# Redesigning a minibinder against a MarR family regulator

A phenylalanine on a β-strand offers its ring to the binder at this site, with charged side chains on one side and a proline-containing loop on the other. The target is a MarR family transcriptional regulator from Leptospiraceae, and the binder is a 94-residue miniprotein. All structures and binding effects described here were computed, and none was measured.

Target sequence: MGRIVSLEDAFAYYINRTYRMLRVDFIHITREAGHELTPEQYFVLNKLYHRPGQSQSDLSAELNDRANMKRGLDVLEKAGLVERRSDDRDRRKNRVFLTDRGLQVVQSLNPAIEKARRRVYAGLNAKDMSAMRRILDIIETNLSREI

Starting binder: MKKITKESASLNVKDVIEFYRLLREYFSNKDKKKELEEKMRKVLEKLLKKKEYSYNDAVVLFNMARVVSPKMYEFLEKKSPLIVETAKEYLKEQ

Folding the sequences together gives this model.
Amino acid sequence: MGRIVSLEDAFAYYINRTYRMLRVDFIHITREAGHELTPEQYFVLNKLYHRPGQSQSDLSAELNDRANMKRGLDVLEKAGLVERRSDDRDRRKNRVFLTDRGLQVVQSLNPAIEKARRRVYAGLNAKDMSAMRRILDIIETNLSREI
Amino acid sequence: MKKITKESASLNVKDVIEFYRLLREYFSNKDKKKELEEKMRKVLEKLLKKKEYSYNDAVVLFNMARVVSPKMYEFLEKKSPLIVETAKEYLKEQ
């Protein structure tokens, strides 16, 4: 029988705690910049900026968030930041677009987000950032395997 | 010849907004598809007048053309093959 591991020895505990701190900071930064967003909302807007007209399923796959994506898009649409259009080439597909306001919000927040990123990750060099990405990619790959 | 840099995105904000406005109408308006596609092509031409692009710029332009039509993609490919190649390489590494 395995023993109960202390939270101080559990990597997942530190990932969760750090993310909660990052999330609070991000909401504060965007609120101070005049367009309060959660990180999850910003991730959707950012993806749509870089690749317009993605479907809900595309966004869910890219952000690994199938459970909450519909609700998140409903909130963003009600806020006037995104809109959905049926694709007349495939009517089963609804494409998601940034509105003019959504584009303006993403662009107006960028200086504050860039400044916050420099502050939050201060003391980390390019090798550190690459190593963190590599480590997380390995964990995500292991979580995707069927056993 | 265009140049790709690692610097931040620099596409003209007003032209991006105009392209995305036309794109939203394009997907919801069967009657004006040819007219809207021509307007989008002209905006894309304006976006392609820069001498330097970031990797993110190349990805945005690549996806803009691909989502519209094969004709728009062919236009981008002929006009700026470096942008298309750069976007494909960057997306393959993701």

In the starting model, the binder's first helix lay across that phenylalanine, F97, and the target helix carrying D100, L103 and Q107. Its third helix met target Y49, H50 and R51. Replacements always refer to the binder, and each step was built on and compared with the best design so far.

## Step 1: R24G/N63L

This pair gave a large predicted loss, and the variant could not be placed reliably on the target. Binder R24, in the first helix, had formed salt bridges with target E83 and D100, rested against F97 and hydrogen-bonded to the L98 backbone. Binder N63, in the third helix, had hydrogen-bonded to the backbone of target H50.

Neither new side chain can make those polar interactions, and glycine also tends to destabilize helices. Either replacement could have been responsible, and the starting design was retained.

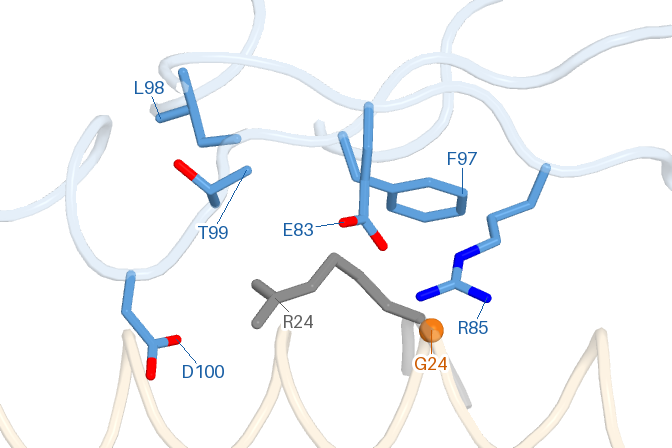
R24G laid onto the earlier pose, with the old side chain in gray, the new residue in orange and target residues including E83, F97 and D100 in blue. Throughout, dashed lines are the polar contacts of just the one model drawn; a bond that most other predictions lack is treated as absent in the text.

## Step 2: N56S

The modelled interface improved greatly with this single replacement. In the third helix, asparagine had only grazed target H50, whereas serine formed a hydrogen bond with it. The shorter side chain probably put its hydroxyl at a distance that suited the histidine. N56S was carried forward.

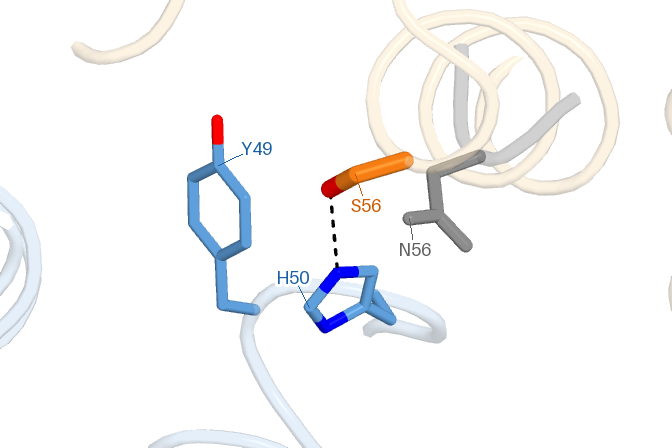
N56S beside target Y49 and H50.

## Step 3: L11G/Q94R

Predicted binding was essentially unchanged. Binder L11, in the loop before the first helix, had brushed target Q107, and glycine made no lasting contact. At the binder's C-terminus, arginine put a positive charge near target R133, which glutamine had hardly reached. Neither seemed to matter much, and the pair was dropped.

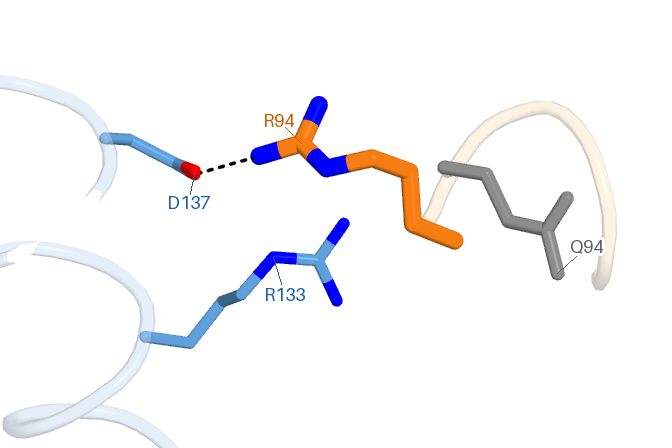
Q94R near target R133 and D137.

## Step 4: I17V/L23F/F27I/K33M

These four replacements were predicted to impair binding severely, leaving no trustworthy model of the complex. Along the binder's first helix, I17 had lain against target D100, L103 and Q104, L23 against P52 and F97, and F27 against R95 and F97. K33, in the second helix, had formed a salt bridge with target D88.

The first three replacements kept nonpolar character but changed shape, which may have spoiled the fit, while methionine removed a charge. Their effects could not be separated, and none was kept.

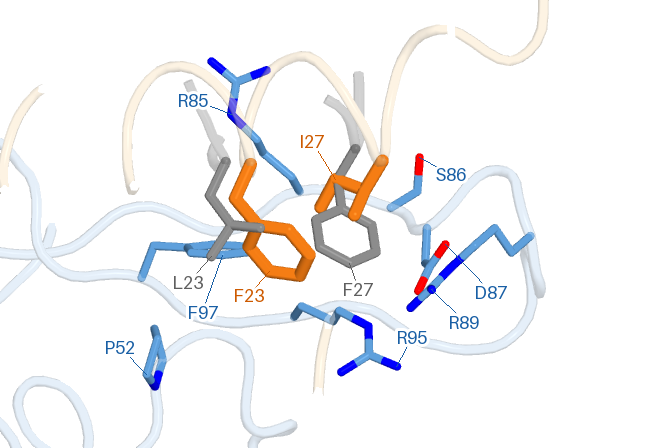
F27I and L23F around target P52, R95 and F97.

## Step 5: S10Q/V13L

Here there was a predicted gain. Loop residue S10 had made no stable contact, but glutamine reached target Q107 and P111 and hydrogen-bonded to the Q107 backbone. At position 13 in the first helix, valine had met only Q107, while leucine also covered L103 and Q104.

Elsewhere, binder V16 settled against target L103, and binder F27 gained a backbone hydrogen bond with D88. The benefit may have come from this broader adjustment as much as from either side chain. Both replacements joined the best design so far.

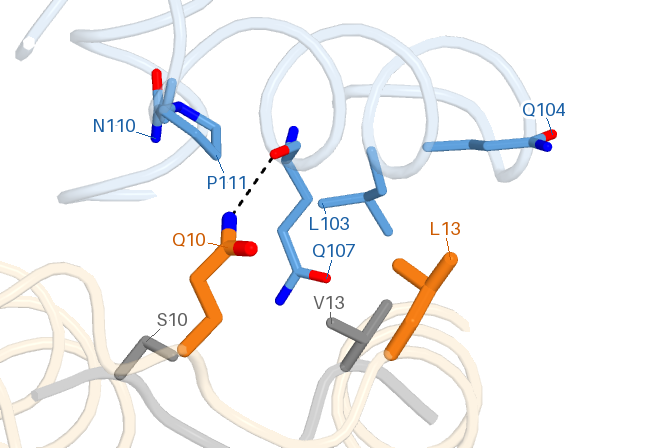
V13L and S10Q along target L103, Q104, Q107 and P111.

## Step 6: Q10A/L13M/R21W/R24E

This variant was predicted to bind far worse, and its position on the target was uncertain. It altered both residues introduced in step 5 and removed both binder arginines that paired with target D100. Glutamate at position 24 would also face the acidic E83 and D100, so repulsion is a plausible contributor. The set was discarded.

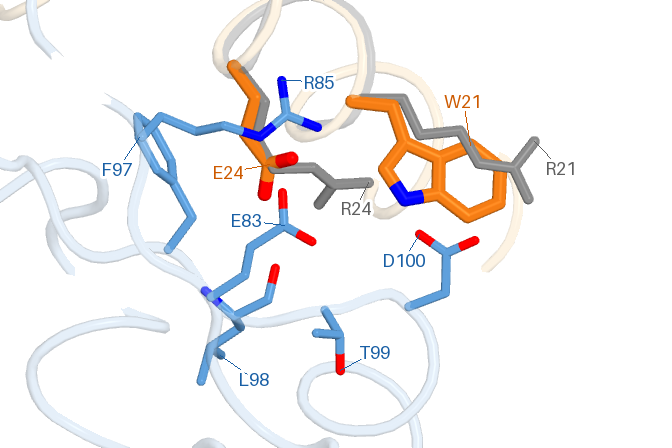
R24E and R21W laid onto the earlier pose, near target E83, R85 and D100.

## Step 7: E7Y

No appreciable change in binding was predicted. Glutamate in the binder's N-terminal loop had no persistent partner, and tyrosine only skimmed target E114 and R118, probably burying too little surface to help. It was not adopted.

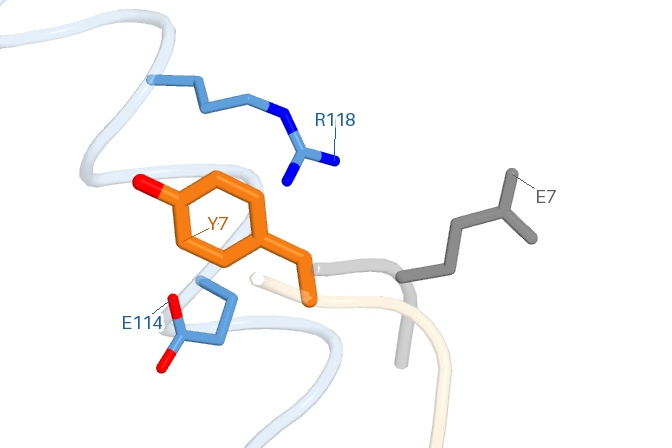
E7Y near target E114 and R118.

## Step 8: A9P

The modelled interface held about level. Neither alanine nor proline engaged the target from this loop position. Neighboring binder Q10 lost its contact with target P111 at no evident cost, and alanine stayed.

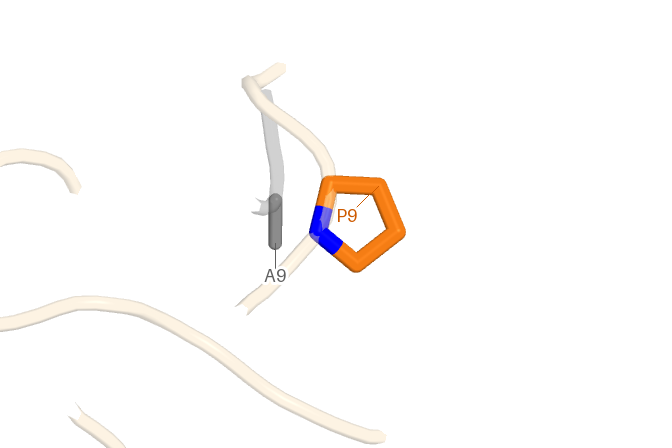
A9P, with no target residue close enough to be drawn.

## Step 9: Y20N/F27Y/Y55D/V67T

Together these left predicted binding about where it was. In the first helix, Y20 had hydrogen-bonded to the backbone of target Y49 and contacted P52 and L103, while asparagine kept only L103. Tyrosine at position 27 preserved phenylalanine's contacts with target R95 and F97, as might be expected of a similar ring.

In the third helix, position 55 stayed clear of the target, and position 67 still only grazed P52. The best design so far was unchanged.

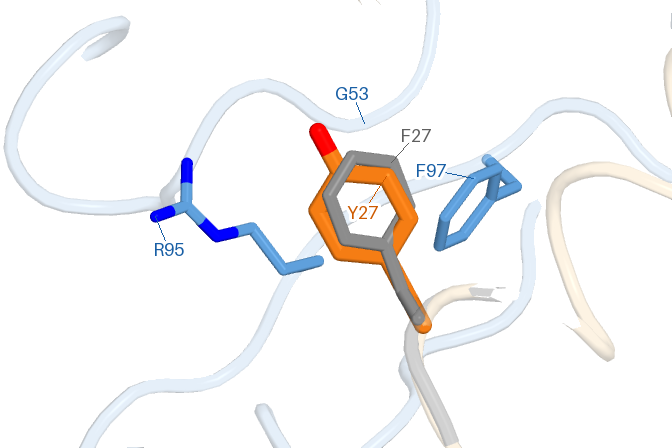
F27Y beside target G53, R95 and F97.

## Step 10: I17W/Y20I/R21N/N63Q

A large predicted loss followed, with no dependable binding arrangement. Tryptophan may have been too bulky where binder I17 had fitted against target D100 and L103. R21N removed a salt bridge to D100, and N63Q lengthened the side chain that had reached the H50 backbone. Y20I gave up the tyrosine's hydrogen bond, although step 9 had tolerated that. No single cause could be assigned, and the set was dropped.

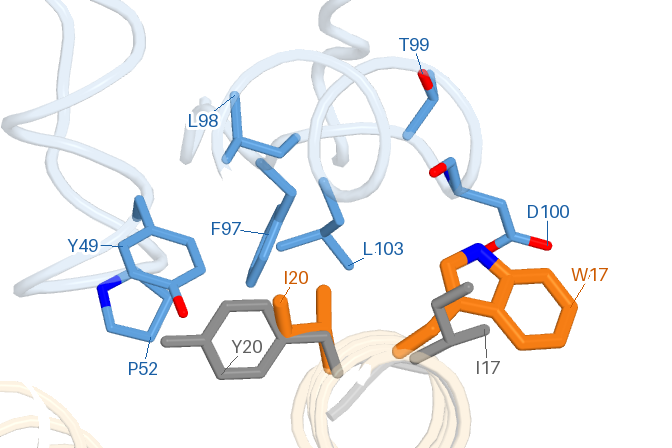
Y20I and I17W laid onto the earlier pose, near target Y49, P52, D100 and L103.

## Step 11: L13S

Binding was predicted to stay much the same. Leucine's packing against target L103, Q104 and Q107 gave way to a hydrogen bond from the serine's backbone to Q107. Binder Q10 lost its contacts, while binder Y20 gained packing against target Y49, and R24 against T99.

These shifts may have offset one another, suggesting that position 13 did not require a large hydrophobic side chain. Leucine nevertheless remained.

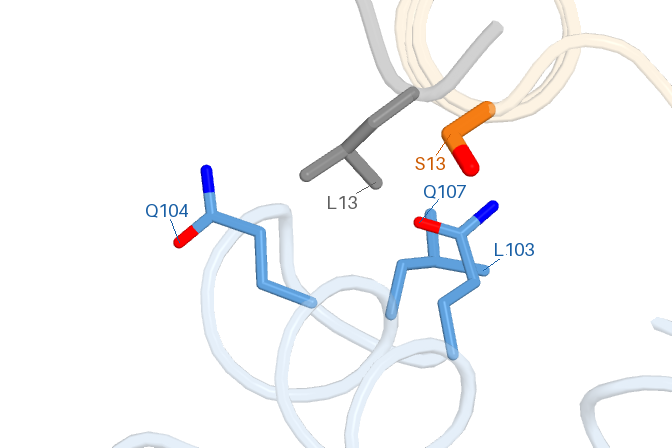
L13S facing target L103, Q104 and Q107.

## Step 12: R24W/K30P

The modelled interface deteriorated sharply, and no reliable placement emerged. Tryptophan could not reproduce binder R24's salt bridges to target E83 and D100. The backbone of binder K30, in the loop after the first helix, had hydrogen-bonded to target D88, and proline both lacks an amide hydrogen and restricts loop shape. Either could explain the result, and neither was kept.

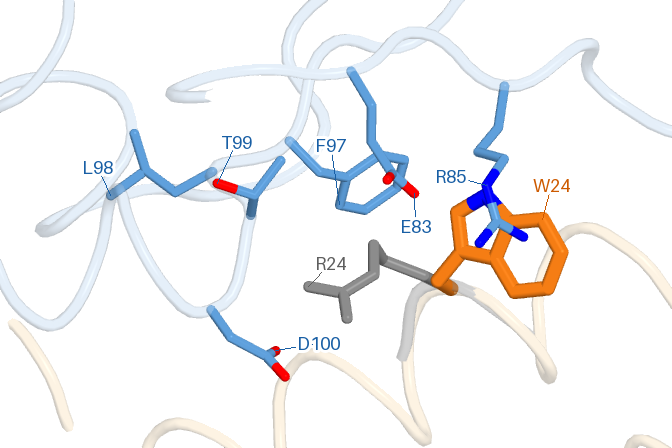
R24W laid onto the earlier pose, among target E83, R85, F97 and D100.

## Step 13: E7Y/N12D/Y20N/M64Y

This combination was predicted to boost binding. Loop positions 7 and 12 had no stable target contact before or after, and N20 again kept only target L103. In the third helix, M64 had not engaged the target, but tyrosine lay against P52. Binder R24 also gained packing against target R85, and S56 against H50.

Aromatic rings pack well on proline, so Y64 may have taken over the surface that Y20 vacated. M64Y was never tested alone, however, so that remains an inference. All four were carried forward.

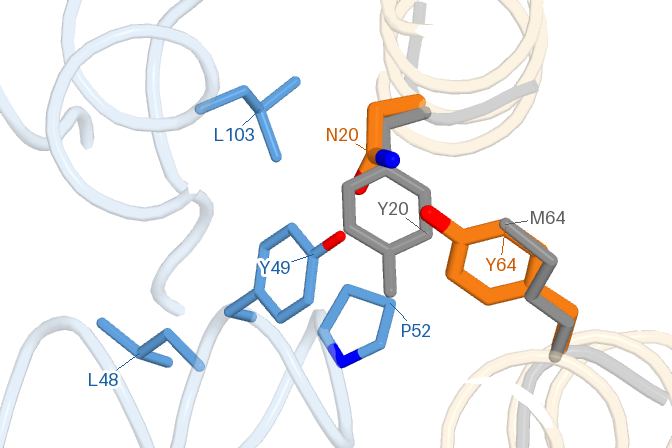
Y20N and M64Y around target Y49, P52 and L103.

## Step 14: Q10S/L11H

The predicted effect was negligible. Serine still touched target Q107 but lost glutamine's hydrogen bond and its contact with P111. Histidine preserved the bond from binder L11's backbone to Q107, which needs no particular side chain. Binder S56 also lost its packing against target H50. The pair was not retained.

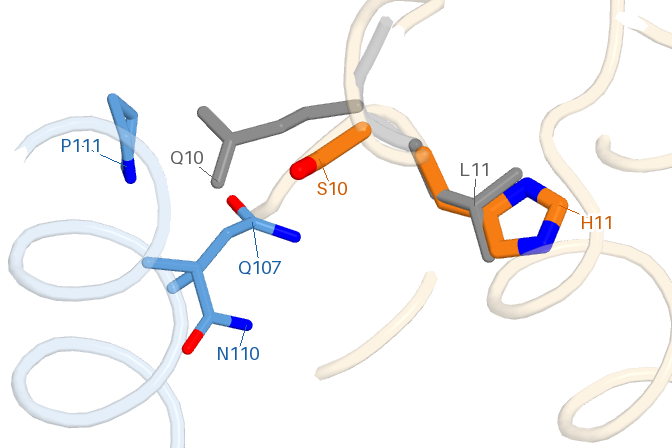
Q10S and L11H near target Q107, N110 and P111.

## Step 15: N20R/R21M/L23G/K33M

These replacements were predicted to diminish binding greatly, and the complex could not be modelled with confidence. The methionines removed the binder's salt bridges from R21 to target D100 and from K33 to D88. Glycine stripped away L23's cover of target P52 and F97, and arginine put a long, charged side chain where N20 had touched L103. Any of these could have contributed, and all were discarded.

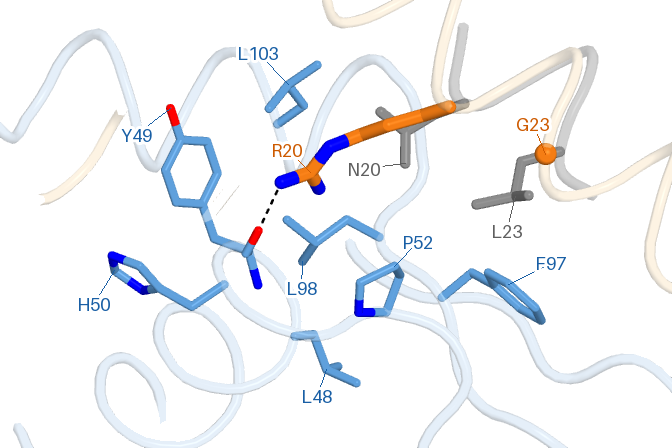
N20R and L23G laid out near target Y49, P52, F97 and L103.

## The final design and what this target favors

The best design overall came from step 13 and carried E7Y/S10Q/N12D/V13L/Y20N/N56S/M64Y. It was predicted to bind far better than the start, with a confidently modelled interface.

Final binder: MKKITKYSAQLDLKDVIEFNRLLREYFSNKDKKKELEEKMRKVLEKLLKKKEYSYSDAVVLFNYARVVSPKMYEFLEKKSPLIVETAKEYLKEQ

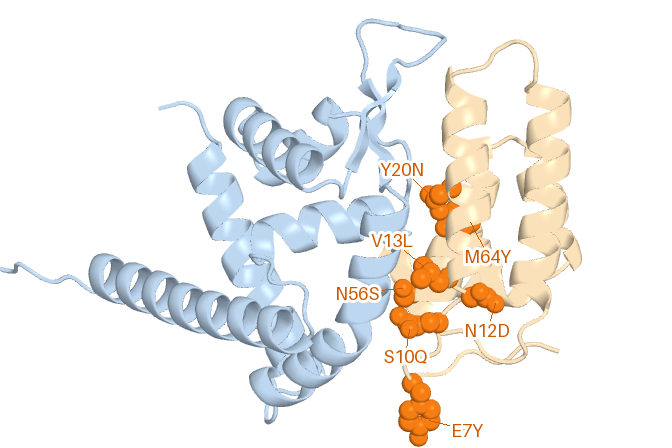
The final complex, with the target in pale blue, the binder in pale orange and side chains that differ from the start as orange spheres.

The predictions favor keeping the binder's central contacts. These include positive charge at R21 and R24 for target D100 and E83, and at K33 for D88. They also include well-fitted nonpolar side chains: I17 against target L103, L23 between P52 and F97, and an aromatic ring at position 27 against R95 and F97. These positions were only changed in groups, so their individual importance is uncertain.

On the third helix, the clearest preference was for a small hydrogen-bonding serine at position 56, facing target H50. The models also support keeping binder N63 at the H50 backbone and possibly an aromatic residue at position 64 against P52. Binder positions 7 to 13 were more forgiving, and position 20 accepted tyrosine or asparagine.

The changes to avoid are those that remove or reverse the charges facing the target's acidic residues, or reshape several central packing residues at once. Every variant that did so came with a large predicted loss.